Student: The target is a VRR-NUC domain-containing protein, with this sequence: MRRAAKVDSNHADIVSALQAVGCSVQSLAAVGAGCVDLLVGVAGWNVLIEIKDGGRVPSERRFTPAQKAWHREWRGTAHVAESVEQALAIVSAYRSRGRPTGD

The starting binder is a nanobody: QVQLVESGGGLVQAGGSLRLSCAASGFSFSDGAMAWFRRAPGKEREFVAAIELRSDLKFYTDSVKGRFTISRDHAKNTVSLQMNSLRPEDTAVYYCAAGEYPYNPQSEADLDYWGQGTRVTVSA

A model of the two together, with the target as the first chain:
């Protein structure tokens, strides 16, 4: 019996890359109920990121029913990243946006 | 029914500028994302830029950062791509695309609606 390690590797790679560029990263995996995978602190923002495996099947099978419900009902902003490159693009966008407070 | 109509393509000299527009109808303009993708001759369609409509957050592929700017006009239900400092390698058919949140706007597979494309040619 063989476990696919790609999901664990993608998650760890993304977390490591985000930390390497100076983000705070907190796992939300224990929350359940379809919640996203990461809470990321960057440039004064609190950013939610769902991690997906970019090598998986077509997009219509990318979210479980619980995840679809969570994203549909969530009134804040949450993002999806399938690779280190995509995760870094999300944080770069927040850095370019400027701080959320009037400092 | 969602419809996306691109406009603004054409022929321009290297170093020049061009502004593409995408008019959207039948799509919730307060949620989801809109993106620009492009297909150069003989190549696969690739991500160029995206905007998340709820947050106004903007994403760019590395090769266009600092040269292209994506923006939206809430009143006209349009998304625009201002393309400056154009290069011959920017020559492509540019496609407007849209997806309902929470789809990943950087992934072609996650965008449900597509326009017909507008051709941009950058001469040396």
């Amino acid at each position: 019996m063989r476990r696919a390690a790609k999901v664990d590797s993608n998650h760890a790679d993304i977390v490591s890359a985000l930390q390497a560029v100076g983000c705070s990263v907190q796992s939300l995996a224990a929350v359940g109920a379809g919640c996203v995978d990461l809470l990321v602190g960057v440039a004064g923002w609190n950013v939610l990121i769902e991690i997906k495996d970019g090598g998986r099947v077509p997009s219509e099978r990318r979210f479980t029913p619980a995840q679809k419900a969570w994203h549909r009902e969530w009134r804040g902003t949450a993002h999806v990243a399938e690779s280190v490159e995509q995760a870094l693009a999300i944080v770069s966008a927040y850095r370019s946006r400027g701080r959320p407070t009037g400092d | 029914q969602v419809q996306l109509v691109e406009s603004g393509g054409g022929l321009v000299q290297a170093g020049g500028s061009l502004r593409l527009s995408c008019a959207a109808s039948g799509f919730s303009f307060s949620d989801g994302a809109m993106a620009w993708f492009r297909r150069a001759p003989g190549k696969e369609r690739e991500f160029v830029a995206a905007i998340e409509l709820r947050s106004d957050l903007k994403f760019y592929t590395d090769s266009v950062k600092g040269r292209f700017t994506i923006s939206r006009d809430h009143a006209k239900n349009t998304v625009s791509l201002q393309m400056n400092s154009l290069r011959p390698e920017d020559t492509a058919v540019y496609y407007c695309a849209a997806g309902e949140y929470p789809y990943n706007p950087q992934s072609e597979a996650d965008l449900d609606y597509w326009g017909q494309g507008t051709r941009v040619t950058v001469s040396a």

How does it sit?

Tutor: All the structures and binding changes here are computed predictions, not measurements. Numbering is sequential along each chain. In the binder's CDR2, Leu57 and Phe59 lie against the target helix bearing Ile90, Ala93, Tyr94 and Arg97. CDR3 reaches the target's Arg62, Phe63, His71, Val80 and Gln86. This is our initial working design.

Student: In CDR3, Asp110 forms a salt bridge with target Arg62 but lies near the like charge of Glu82. Is the binder worse after D110K?

Tutor: Yes, it is predicted to bind far worse, with no reliable placement. Lysine might suit Glu82, but it gives up the salt bridge and may repel Arg62.

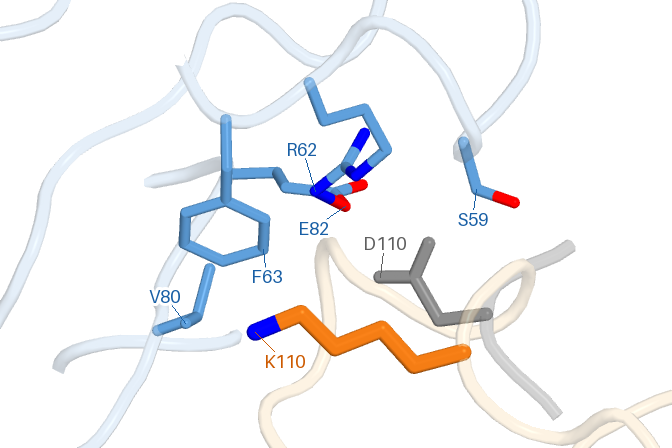
D110K overlaid on the earlier pose near target Arg62 and Glu82, with the old side chain gray, the new one orange and target residues blue. Only one of the repeated predictions is pictured each time, with dashes for its possible hydrogen bonds; a bond that most other predictions lack is treated as absent in the text.

Student: Leu57 rests against target Ala93, Tyr94 and Arg97, and CDR3's Pro102 against Phe63 and His71. Is L57D with P102T likely to hurt?

Tutor: Yes, it likely hurts badly, and the pose becomes uncertain. Both substitutions put polar groups on largely nonpolar surfaces, so either could be responsible.

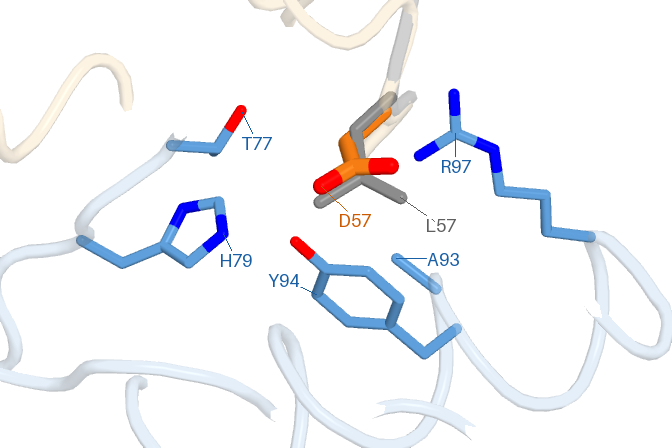
L57D overlaid on the earlier pose beside target Ala93, Tyr94 and Arg97.

Student: Gln106 in CDR3 lies against target Gln86 and hydrogen-bonds to its backbone. Does Q106N bind more tightly or more loosely?

Tutor: More loosely, by prediction, and without a dependable pose. Asparagine keeps the amide but is one carbon shorter, perhaps too short to reach that backbone.

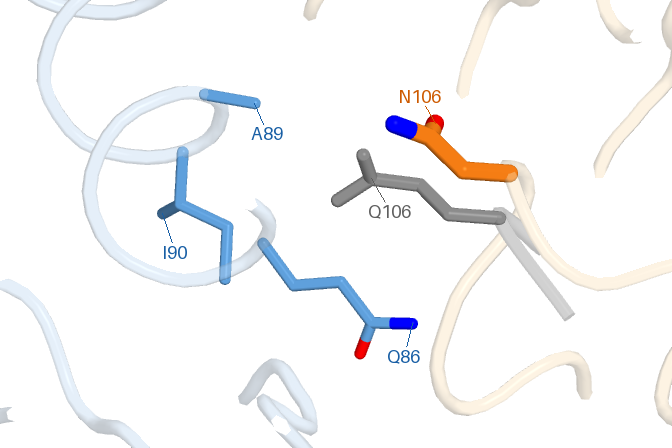
Q106N beside target Gln86, Ala89 and Ile90.

Student: If we introduce L57G alone, where leucine meets the target helix, should we expect improvement?

Tutor: No, expect a decline. No clear binding mode emerges. Glycine removes the side chain covering Ala93 and Tyr94, and may also loosen the loop.

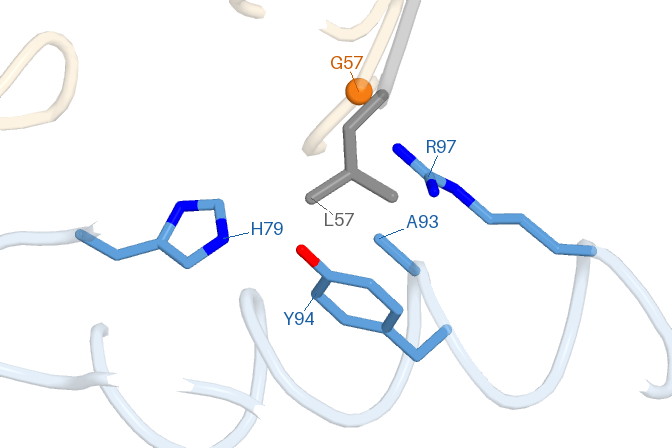
L57G beside target Ala93, Tyr94 and Arg97.

Student: Phe59 sits on the target's Ile90 and Ala93. Does F59H make a worse binder?

Tutor: Yes, predicted binding is far worse, and the nanobody's placement is unreliable. Histidine keeps a ring, but a smaller, more polar one that probably suits this hydrophobic patch poorly.

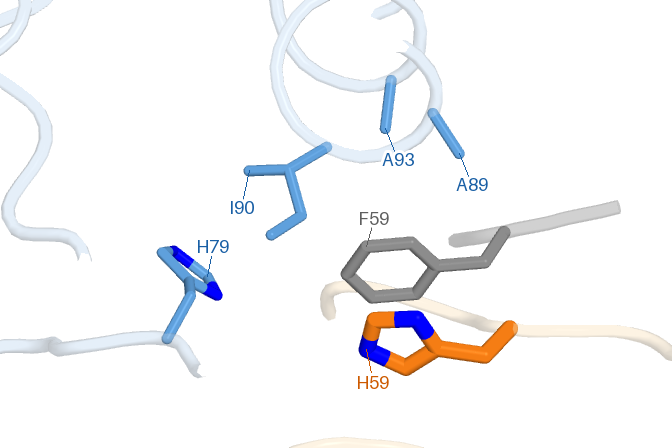
F59H beside target Ile90 and Ala93.

Student: The backbone of Ser55 in CDR2 hydrogen-bonds to target Arg97, and Asp110 still pairs with Arg62. Are S55D and D110Y together likely to hurt?

Tutor: No, they should actually help. Asp55 keeps the backbone bond, adding a salt bridge to Arg97 and a hydrogen bond to target Thr77. Tyr110 nestles against target Arg62, Phe63, Val80 and Glu82, hydrogen-bonding to Glu82. The new charge pair, broader packing and relief of repulsion could all contribute, so neither substitution gets sole credit. Both enter the working design.

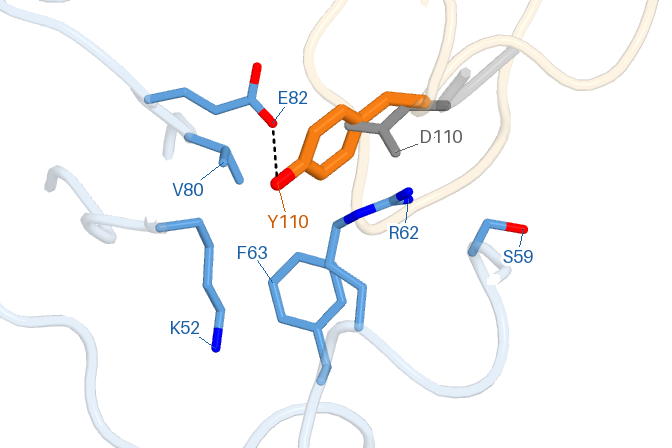
D110Y among target Arg62, Phe63, Val80 and Glu82.

Student: Arg54 in CDR2 hydrogen-bonds to the backbone of target Gly76. Does R54Q tighten or loosen binding?

Tutor: Neither; it is predicted to bind about as well. Gln54 only grazes Gly76 and Thr77, and Asp55 loses its bond to Thr77, suggesting that these bonds contribute little. Arg54 stays.

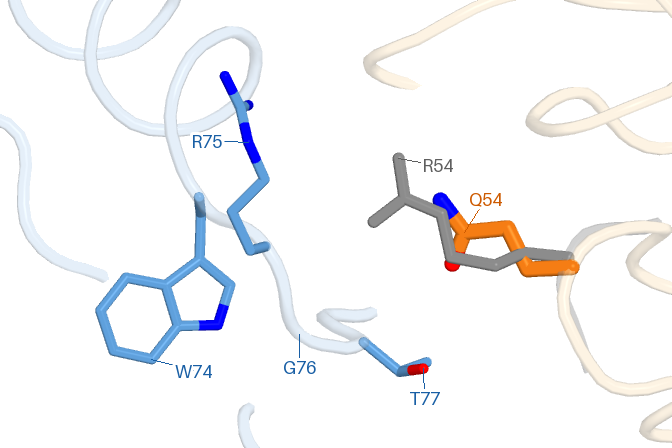
R54Q beside target Gly76 and Thr77.

Student: Should we expect improvement from R54L, at that same backbone contact?

Tutor: No, expect no meaningful change. Leu54 just brushes target Thr77, and Asp55's bond to it again disappears. The position seems tolerant of both substitutions, but neither is carried forward.

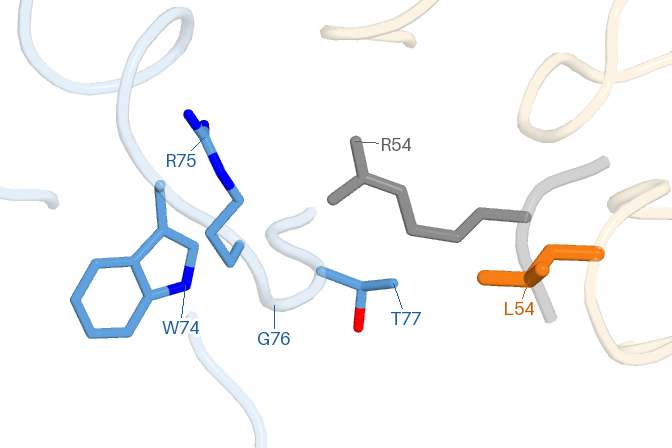
R54L beside target Gly76 and Thr77.

Student: Gln106 bonds to the backbone of target Gln86, and its neighbor Ser107 to target Glu82. Is the binder worse after Q106L with S107I?

Tutor: Yes, modelled binding is worse. Leu106 hardly reaches target Ala89, while Ile107 lies against Glu82 and Gln86. The binder's Asn104 gains a bond to Val80's backbone, but framework Lys65 loses one to target Ser92. Neither new side chain can hydrogen-bond, which may explain the decline.

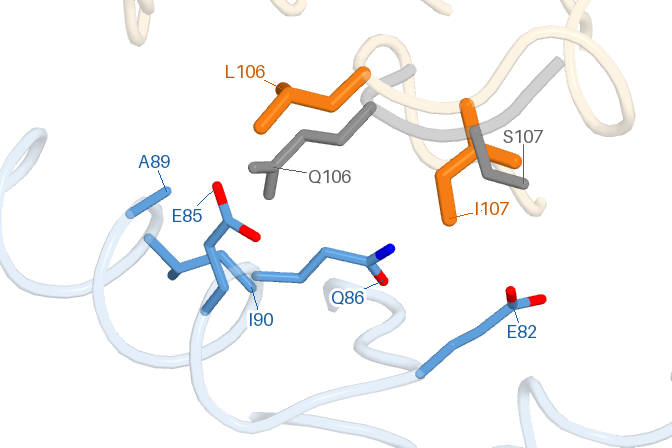
Q106L and S107I near target Glu82, Gln86 and Ala89.

Student: Glu52 in CDR2 hydrogen-bonds to His79 on a target strand. Is E52L likely to hurt?

Tutor: No, it is expected to help, and it joins the working design. Leu52 makes only glancing contact with Thr77 and His79. However, CDR3's Tyr103 now settles against target Phe63 and His71 and forms a backbone-to-backbone bond with Val80. Meanwhile Asp55, Phe59 and Pro102 lose contacts with target Thr77, Ala89 and Phe63, respectively. Leucine's own contacts don't explain the gain; perhaps removing a charge that is costly to bury lets the loops seat better.

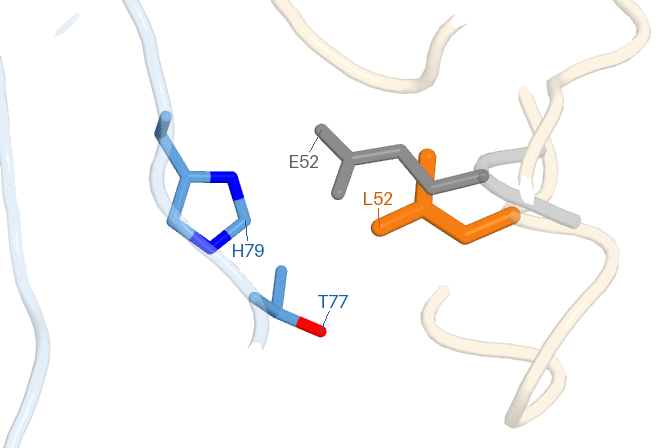
E52L beside target Thr77 and His79.

Student: Arg54 now bonds to the backbone of target Arg75, and Gln106 still to that of Gln86. Is binding tighter or looser with R54Y and Q106Y?

Tutor: Much looser, in the prediction. Tyr54 skims target Thr77, Tyr106 touches Gln86 without the hydrogen bond, and Asn104 loses its bond to Val80's backbone. Earlier tolerance at 54 points toward Q106Y, though this design doesn't isolate it.

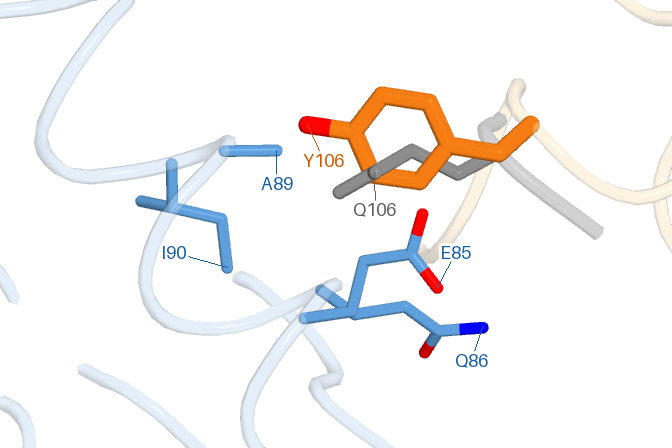
Q106Y beside target Gln86 and Ala89.

Student: Tyr103 contacts target Phe63, His71 and Val80, while Asn104 bonds to Val80's backbone and to Gln86. Should Y103W with N104S improve the binder?

Tutor: No, expect a decline. Trp103 still meets Phe63 and His71, and hydrogen-bonds to the latter, but loses Val80. Ser104 holds Val80 but not Gln86. These losses apparently outweigh new bonds from Ser107 to target Glu82 and from Tyr110 to target Arg61's backbone, plus Tyr110's contact with Phe63.

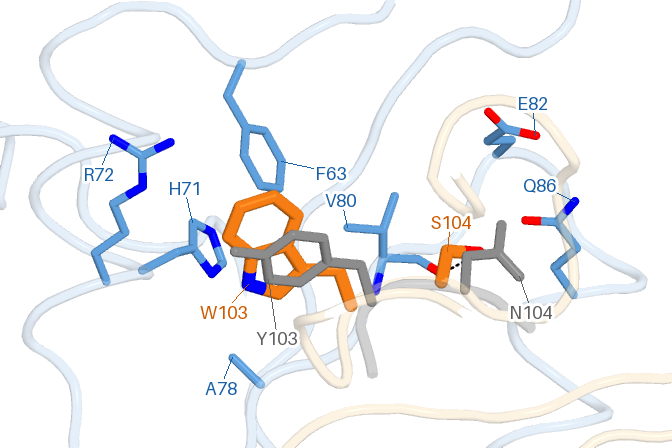
Y103W and N104S among target Phe63, His71, Val80 and Gln86.

Student: Leu52 lightly touches target Thr77 and His79, and Tyr110 rests on Val80 while bonding to Glu82. Is the binder worse after L52T with Y110M?

Tutor: Yes, far worse by prediction, with no trustworthy pose. Methionine lacks the hydroxyl that serves Glu82, and threonine may undo leucine's benefit; their effects can't be separated.

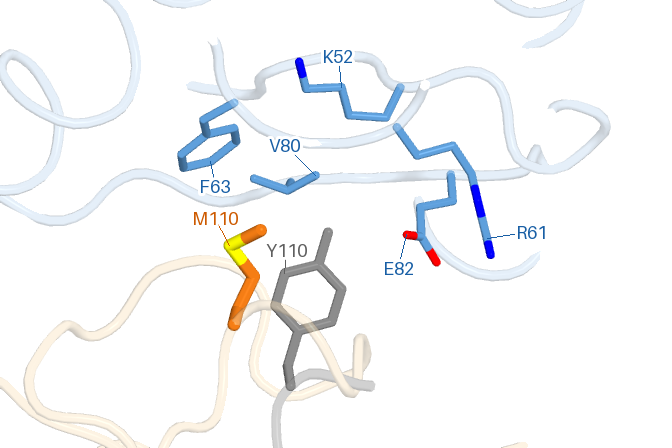
Y110M near target Phe63, Val80 and Glu82.

Student: Gln106 holds target Gln86, whereas CDR3's Asp112 has no lasting target contact. Is Q106Y with D112S likely to hurt?

Tutor: Yes, it likely hurts greatly. Tyr106 lies against Gln86 and Ala89 without the backbone bond, and Ser112 remains unengaged. Asp55 regains target Thr77, but the bonds from Lys65 to Ser92 and Asn104 to Val80 go. Both designs containing Q106Y fare poorly, which suggests that its bulk disturbs nearby bonding, although each carries another substitution.

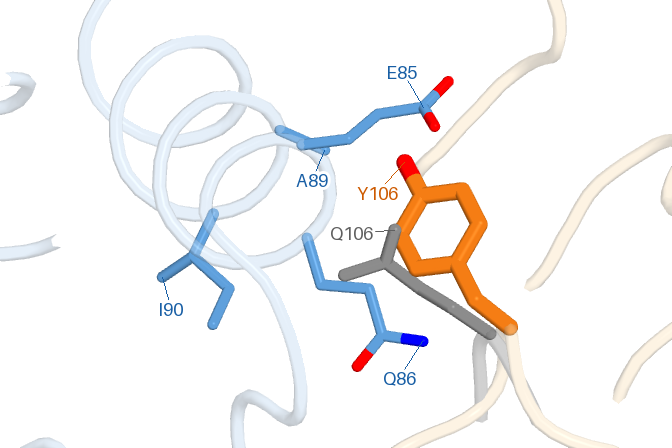
Q106Y near target Glu85, Gln86 and Ala89.

Student: Asn104 links target Val80 and Gln86 through hydrogen bonds. Does N104V bind more tightly or more loosely?

Tutor: Far more loosely, as modelled. Val104 contacts target His79 and Ile90 instead. Tyr103 loses His71 and its backbone bond to Val80, and Gln106 its bond to Gln86. The binder's Tyr101 and Ala109 pick up His71 and Pro58, evidently without compensating. The asparagine amide probably holds this stretch of CDR3 in register.

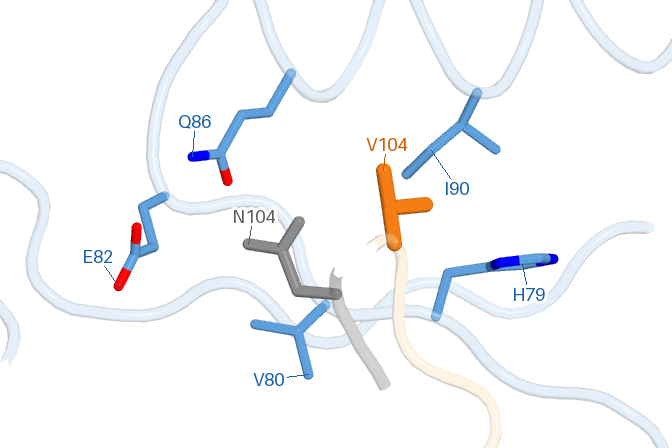
N104V among target His79, Val80, Gln86 and Ile90.

Student: Tyr110 meets target Val80 and Glu82. Should we expect improvement from Y110A?

Tutor: No, expect a large decline. Ala110 makes no persistent contact, and Asn104 loses its bond to Val80's backbone. This single substitution shows that tyrosine matters in the predictions, probably both through its own contacts and by steadying the loop.

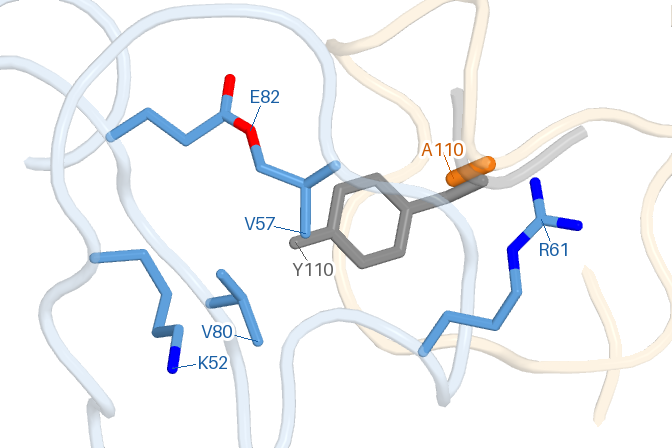
Y110A near target Val80 and Glu82.

Student: Which design comes out best overall?

Tutor: The one carrying E52L, S55D and D110Y. It is predicted to bind far better than the start, with moderate confidence in its modelled interface. Its sequence is: QVQLVESGGGLVQAGGSLRLSCAASGFSFSDGAMAWFRRAPGKEREFVAAILLRDDLKFYTDSVKGRFTISRDHAKNTVSLQMNSLRPEDTAVYYCAAGEYPYNPQSEAYLDYWGQGTRVTVSA

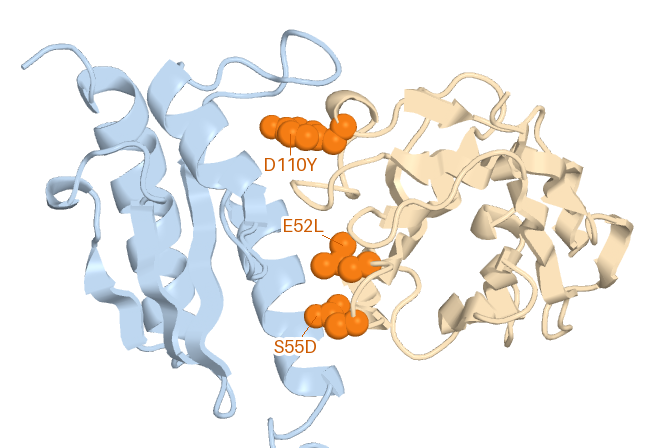
The whole final complex, with the target pale blue, the binder pale orange and the E52L, S55D and D110Y side chains as orange spheres.

Student: So what does this target want from a binder?

Tutor: The predictions favor hydrophobic cover on the target helix and precise hydrogen bonding around Val80, Glu82 and Gln86. In the binder's CDR2, that means Leu57 and Phe59 over the helix, and leucine rather than glutamate at 52. Asp55 complements target Arg97, though its benefit is never isolated. Position 54 tolerates glutamine or leucine, at least alongside Glu52.

In CDR3, they favor Tyr103 against target Phe63 and His71, the amides of Asn104 and Gln106 reaching the target backbone, and Tyr110 offering a ring to Val80 and a hydroxyl to Glu82. They argue against stripping or polarizing the side chains on the helix, putting valine at 104, shortening Gln106 or probably enlarging it, and placing lysine or alanine at 110.